Side-chain swaps in a minibinder against Lipoprotein

Target, Lipoprotein: MKVRTVLSLTVLAALSACANVKDVRDRDPVFYGSTQRTPEDYTACVAESWKNLGINFQQKAVRNGFELIQEDSLGVEAVLTTIHWKGKTDVRLSTRIARRDQSIIEPANLCL

Starting minibinder: NHNFKKVTVRHEGVDYEIEVEAPKQVSPTALEIPAKNFDAAEVLHDATREHLDEKNRIAFFREDDGSYAIVFQNLSKEQIRAILALVGAQ

Folding the sequences together gives this model.
């Protein structure tokens, strides 16, 4: 296989697999809110709800907050970002498909 | 089916032109404002935040057409008046 052919296949495969966290996080959110709860308290509330619903996710610390990242075998499906800023906790939820998925949105709203 | 109109919202000394629909008062203490896109919703959120306190809740929900429903809850009469004035509604 020529080097050019291998690089082309590798680039195409990488692009197909890279519904990565940054791509999803940077999309216009499907939900946004503000709360007086701390990022820790809010994130724990949502994480418990998603866990009880059987949603697979990872929690990661970021500057001034957390992210909950839902992944499957096809890539990142959702990113919930919870950041303390100017005395409040700002929350944004972005999804790979810009469709209202009430199963993930409802806990994010109820935990505010 | 939206009827978005251009309004000018002043925030931190800067004028922003955004497209919103007339506010809907959904209860004595709650308003809903449709915004054409996320940029409009974010400007409205930031500008209204100055008139709100810890008792108030703000959330936005993206609609299928890319517009946003911005919901304000637990507002006082004074806060409702301030938000309506901010977007040029009377």

The structures and binding effects described here, however plausible, were computed rather than measured.

1. In the E54D variant, the predicted interaction with the target was preserved. Binder Glu54, in a loop, rested against target Gln36, and the shorter Asp kept both the charge and that contact. The starting design remained the reference, the best design so far and the basis for the next swap.

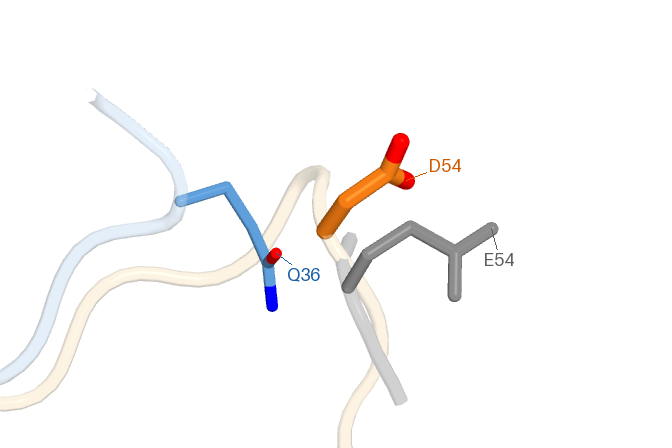
E54D beside target Gln36, with the old side chain in gray, the new one in orange and target residues in blue. Each close-up shows one of several predicted models, with close polar atoms joined by dashes; the text counts only contacts that most of the models share.

2. What E12Y did to predicted binding was leave it as it was. Binder Glu12, also in a loop, had formed a salt bridge with target Lys86. Tyr found no lasting partner, and binder Phe38 lost contact with target Tyr32. The salt bridge therefore seemed dispensable, and the reference stayed.

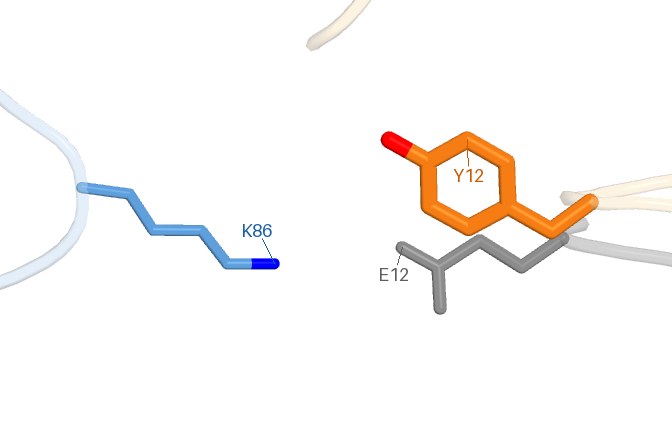
E12Y near target Lys86.

3. Consider Y68R. Relative to the reference, the predicted affinity of this design was lowered. Binder Tyr68, on strand 6, hydrogen-bonded to the backbone of target Pro29. Arg kept that bond, but the links from binder Glu12 to target Lys86 and binder His45 to target Ser34 disappeared. A flexible, charged donor was apparently no full substitute for the phenol ring.

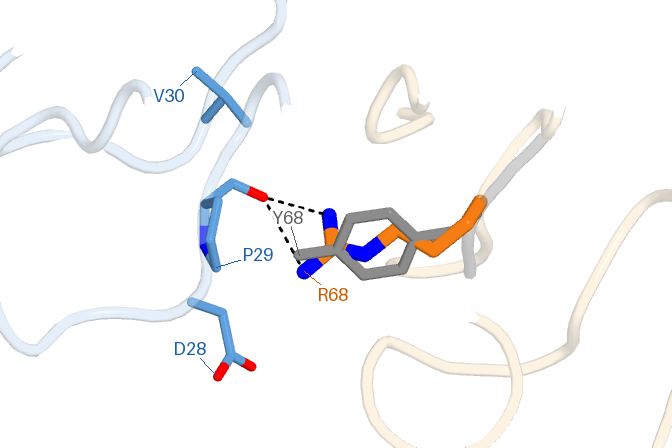
Y68R with target Asp28, Pro29 and Val30.

4. What the R49L variant did to modelled binding was essentially nothing. Binder Arg49, on helix 1, formed a salt bridge with target Asp90 but also lay against the like-charged target Lys88. Leu only grazed that lysine, and binder Glu12 lost its salt bridge too. Relief from repulsion may have offset the lost attractions. The swap was not kept.

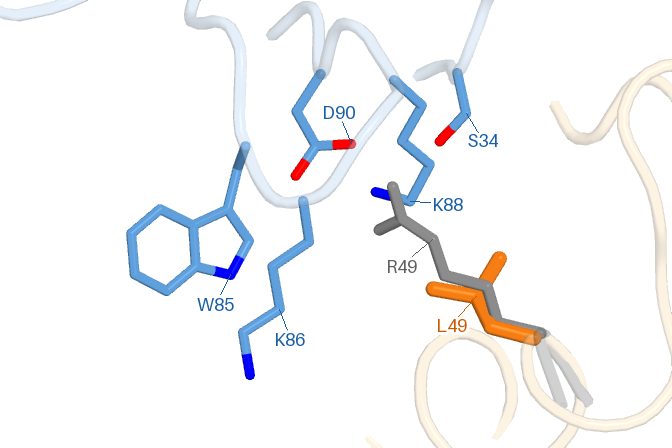
R49L among target Ser34, Lys86, Lys88 and Asp90.

5. With F38E in place, the binder was predicted to underperform the reference by a wide margin. Binder Phe38, on helix 1, had nestled against target Asp28, Pro29 and Tyr32, whereas the Glu design could not be placed reliably on the target. The swap probably removed useful nonpolar packing while bringing a negative charge near target Asp28.

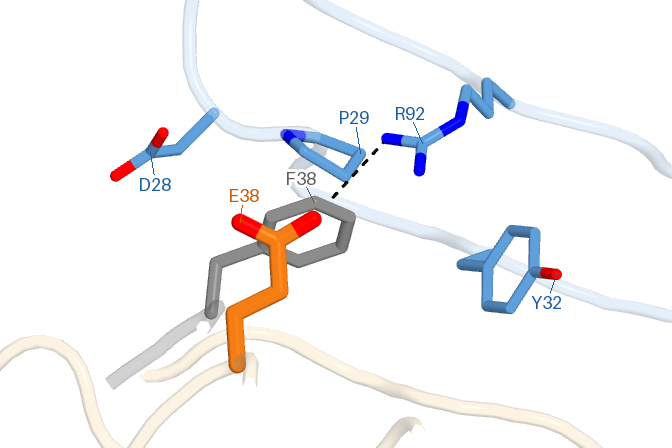
F38E with target Asp28, Pro29, Tyr32 and Arg92.

6. In the F61Y variant, the computed interaction held at about the same level. Binder Phe61, on strand 5, lay against target Phe31, Ile105 and Asn109. Tyr kept the packing with the first two and hydrogen-bonded to the third. However, hydrogen bonds from binder Arg57 and Ile58 to the backbones of target Leu112 and Ser34, respectively, were lost, perhaps cancelling the gain. The reference was unchanged.

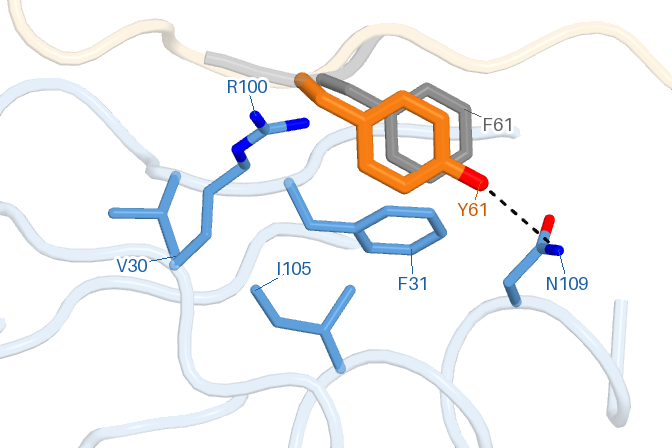
F61Y with target Phe31, Ile105 and Asn109.

7. What Y68M did to predicted binding was weaken it severely. The Met side chain could not donate the hydrogen bond that binder Tyr68 made to the backbone of target Pro29, and no dependable bound arrangement emerged. Losing both ring and donor plausibly cost more than the change to Arg, which had kept the bond.

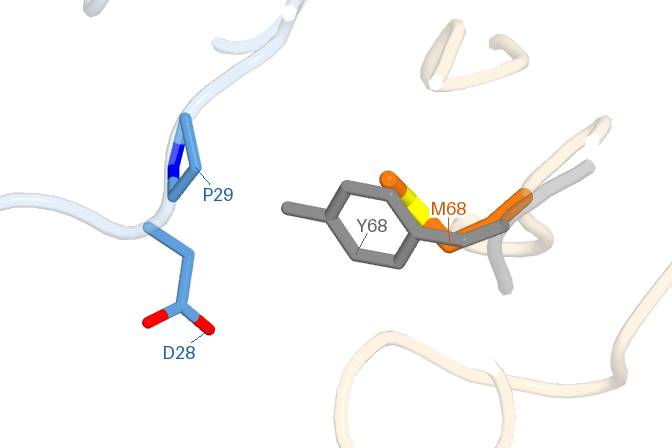
Y68M near target Asp28 and Pro29.

8. Consider Y68L. The expected affinity fell far below that of the reference, and the binder's position on the target became uncertain. Leu offered nonpolar bulk but no side-chain donor for target Pro29, suggesting that hydrophobicity alone did not satisfy this site.

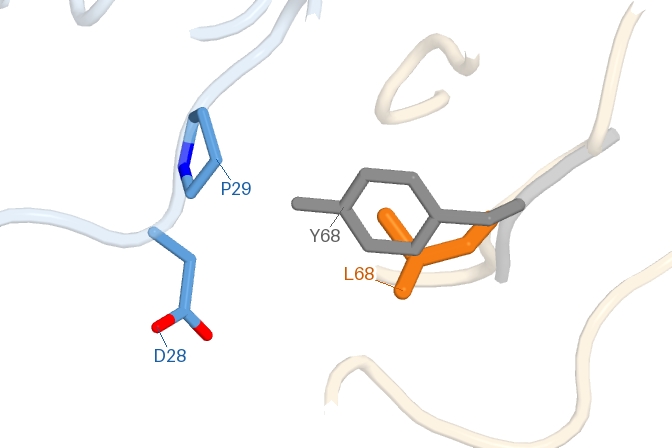
Y68L near target Asp28 and Pro29.

9. What the Y68D variant did to modelled binding was reduce it sharply. No trustworthy complex was obtained. Asp was short, could not replace the Tyr hydroxyl as a donor to target Pro29, and may also have been repelled by target Asp28.

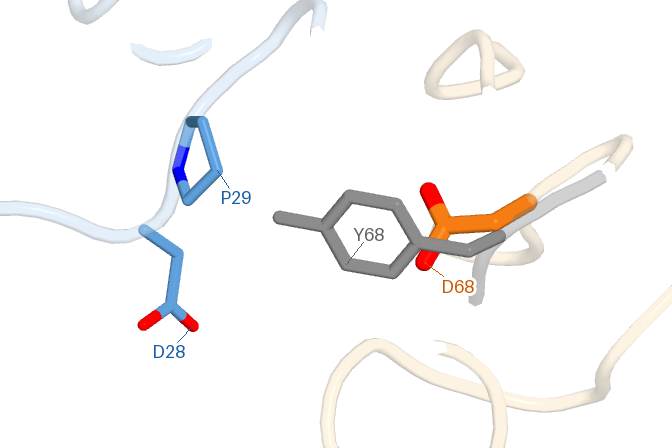
Y68D near target Asp28 and Pro29.

10. With R49F in place, the binder was predicted to outperform the reference. Phe gave up the salt bridge to target Asp90 but settled against target Ser34 and Lys88, with no charge to repel the lysine. Leu had removed the same charge without benefit, so the fuller packing of the ring was the likelier source of the gain. Although binder Arg57 and Ile58 lost their hydrogen bonds to the target backbone, this design became the reference.

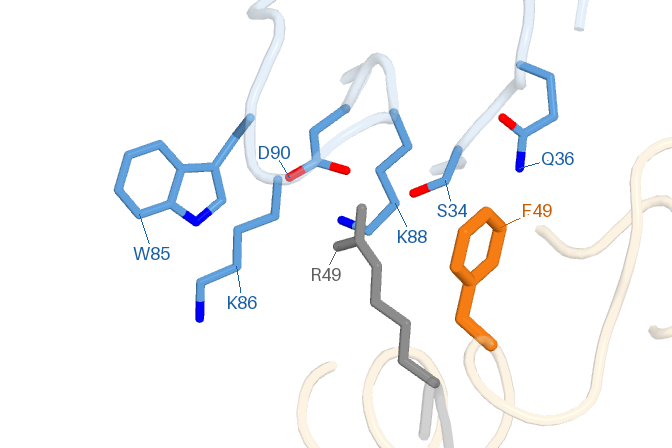
R49F among target Ser34, Gln36, Lys88 and Asp90.

11. In the F60W variant, the predicted interaction was greatly weakened. Binder Phe60, on strand 5, had paired backbone to backbone with target Tyr32 and also packed against it. With Trp, no reliable binding mode was found. The larger indole may have been unable to fit without disturbing the pairing of the strands.

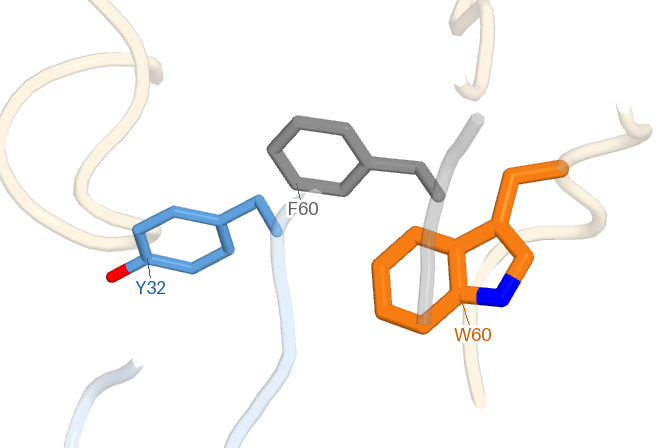
F60W laid onto the earlier design's pose, beside target Tyr32.

12. What F61M did to computed binding was weaken it. Met reached the same target residues as Phe, namely Phe31, Ile105 and Asn109, and binder Ile58 even regained its backbone bond with target Ser34. The contacts thus did not explain the loss. Since Tyr had been tolerated, a flat, rigid ring may have suited this patch better than a flexible chain.

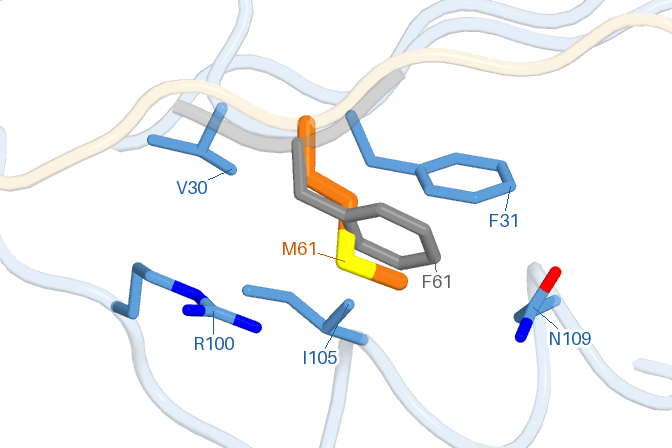
F61M with target Phe31, Ile105 and Asn109.

13. Consider Y68W. Relative to the reference, predicted affinity was lowered drastically, and the complex could not be modelled with confidence. Trp was aromatic and carried a donor, but its bulk and geometry probably kept it from reproducing the bond between binder Tyr68 and target Pro29.

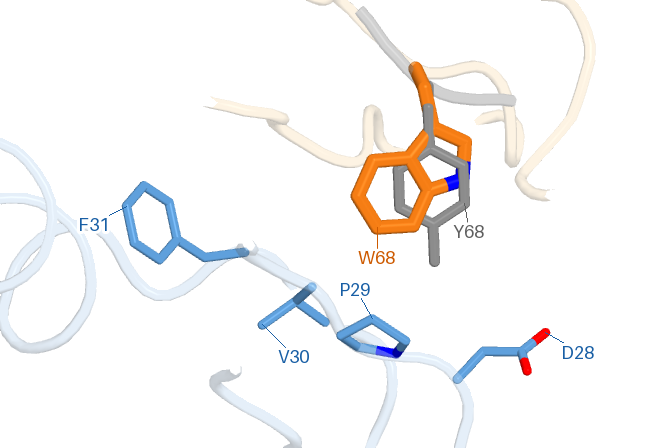
Y68W with target Asp28, Pro29, Val30 and Phe31.

14. What the H45F variant did to expected binding was reduce it. Binder His45, on helix 1, leaned on target Tyr32 and hydrogen-bonded to target Ser34. Phe touched both but could not form the bond. A new hydrogen bond from binder Arg57 to target Asn109 did not make up the difference, suggesting that the smaller, polar ring was a better neighbour for the serine.

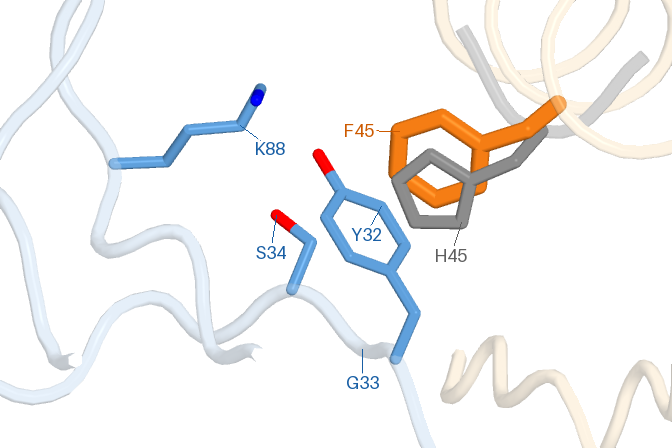
H45F with target Tyr32, Gly33 and Ser34.

15. With F72A in place, the binder far outperformed the reference in the predictions. Neither Phe nor Ala at binder position 72, on strand 6, made lasting contact with the target, so the effect appeared indirect. Binder Phe49 gained packing against target Thr35 and Gln36, while binder His45 exchanged its hydrogen bond to target Ser34 for packing. Removing bulk may have let helix 1 sit more snugly along the target. This design, carrying R49F and F72A, became the reference.

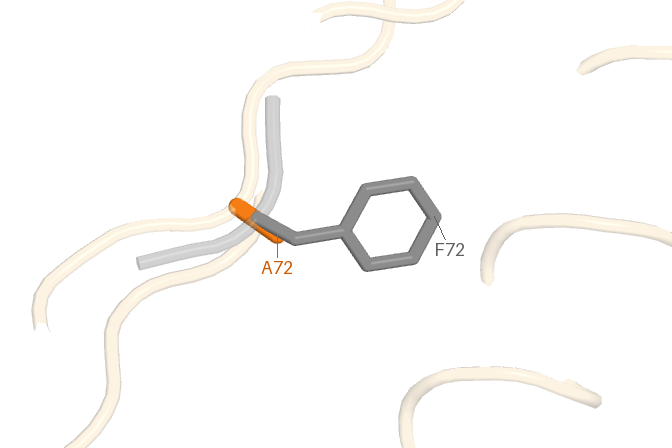
F72A, with no target residue close enough to be drawn.

16. In the D46M variant, the modelled interaction was much weakened. Binder Asp46, on helix 1, had only brushed target Tyr32 and Lys88, and Met made no persistent contact. Binder Phe49 lost its hold on target Thr35 and Gln36, as did binder Arg57 on target Asn109, though binder His45 recovered its bond to target Ser34. The acid may have helped position the helix or complemented the nearby lysine's charge.

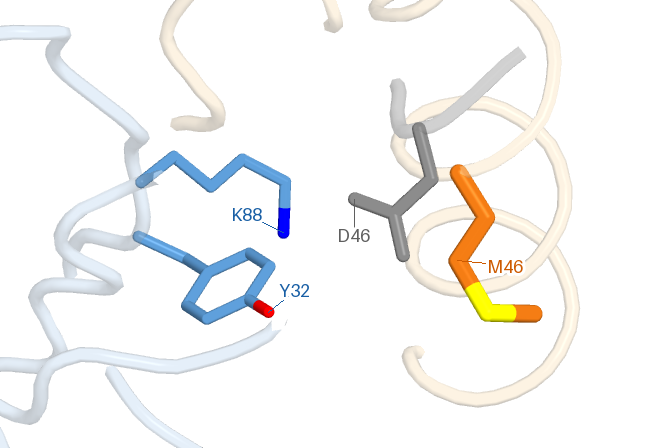
D46M near target Tyr32 and Lys88.

17. What E42K did to predicted binding was strengthen it. Binder Glu42, on helix 1, had made only glancing contact with target Tyr32 and Arg92. Lys lay against that tyrosine, and binder His45 gained contact with target Gly33. The long, positively charged side chain plausibly suited the aromatic ring better than a carboxylate did. The swap was carried into the new reference.

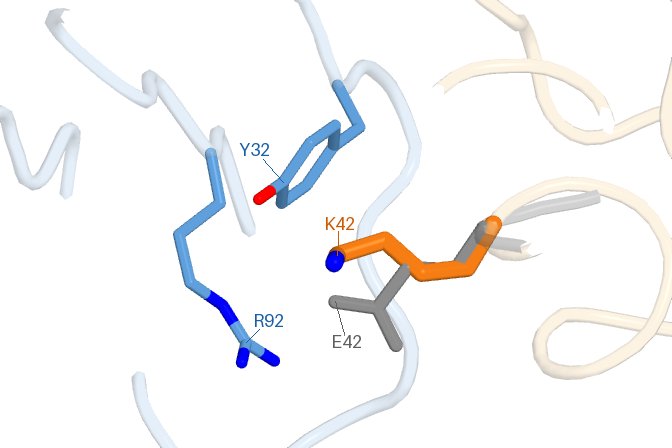
E42K near target Tyr32 and Arg92.

18. Consider H51K. Relative to the reference, the computed affinity was neither raised nor lowered appreciably. Neither His nor Lys at this position on binder helix 1 engaged the target steadily, which fitted the neutral result. The swap was not kept.

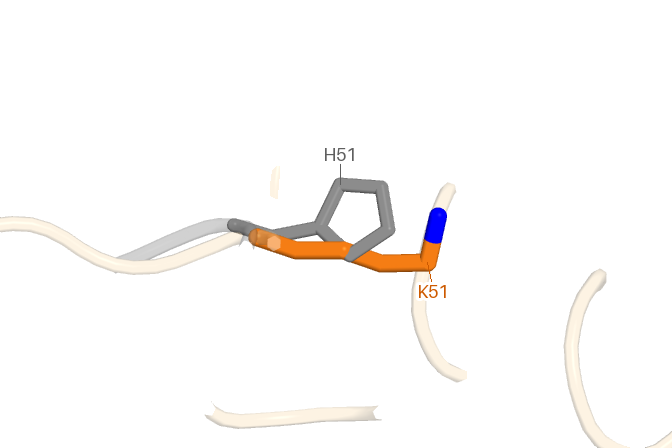
H51K, with no target residue near enough to be shown.

The best design overall carried E42K, R49F and F72A. It had a confidently modelled interface and was predicted to bind far better than the start.

Final minibinder: NHNFKKVTVRHEGVDYEIEVEAPKQVSPTALEIPAKNFDAAKVLHDATFEHLDEKNRIAFFREDDGSYAIVAQNLSKEQIRAILALVGAQ

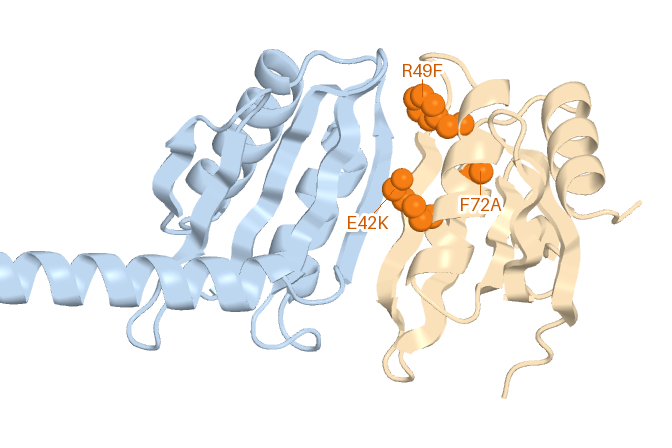
The whole final complex, with the target in pale blue, the binder in pale orange and the side chains that differ from the start as orange spheres.

The predictions favored a binder that paired strand 5 with the target's strand, through backbone hydrogen bonds from binder Phe60 to target Tyr32 and binder Arg62 to target Val30. Around that pairing, they preferred Phe over Trp at binder position 60, Phe or Tyr at 61 against target Phe31 and Ile105, and Tyr at 68 to reach the backbone of target Pro29. On binder helix 1, they favored Phe38, Lys42 and His45 gathered around target Tyr32, an aromatic ring at 49 beside target Lys88, and Asp at 46 despite its light contact. Away from the interface, a small Ala at binder position 72 did much better than Phe.

The changes to avoid in the binder, by the same predictions, were Glu at 38, Phe at 45, Met at 46 or 61, Trp at 60 and every tested replacement of Tyr68. Binder positions 12, 51 and 54 each tolerated the one swap tried, so the predicted preference lay mainly in well-fitted packing along the paired strands, with little apparent need for the outlying salt bridge to target Lys86.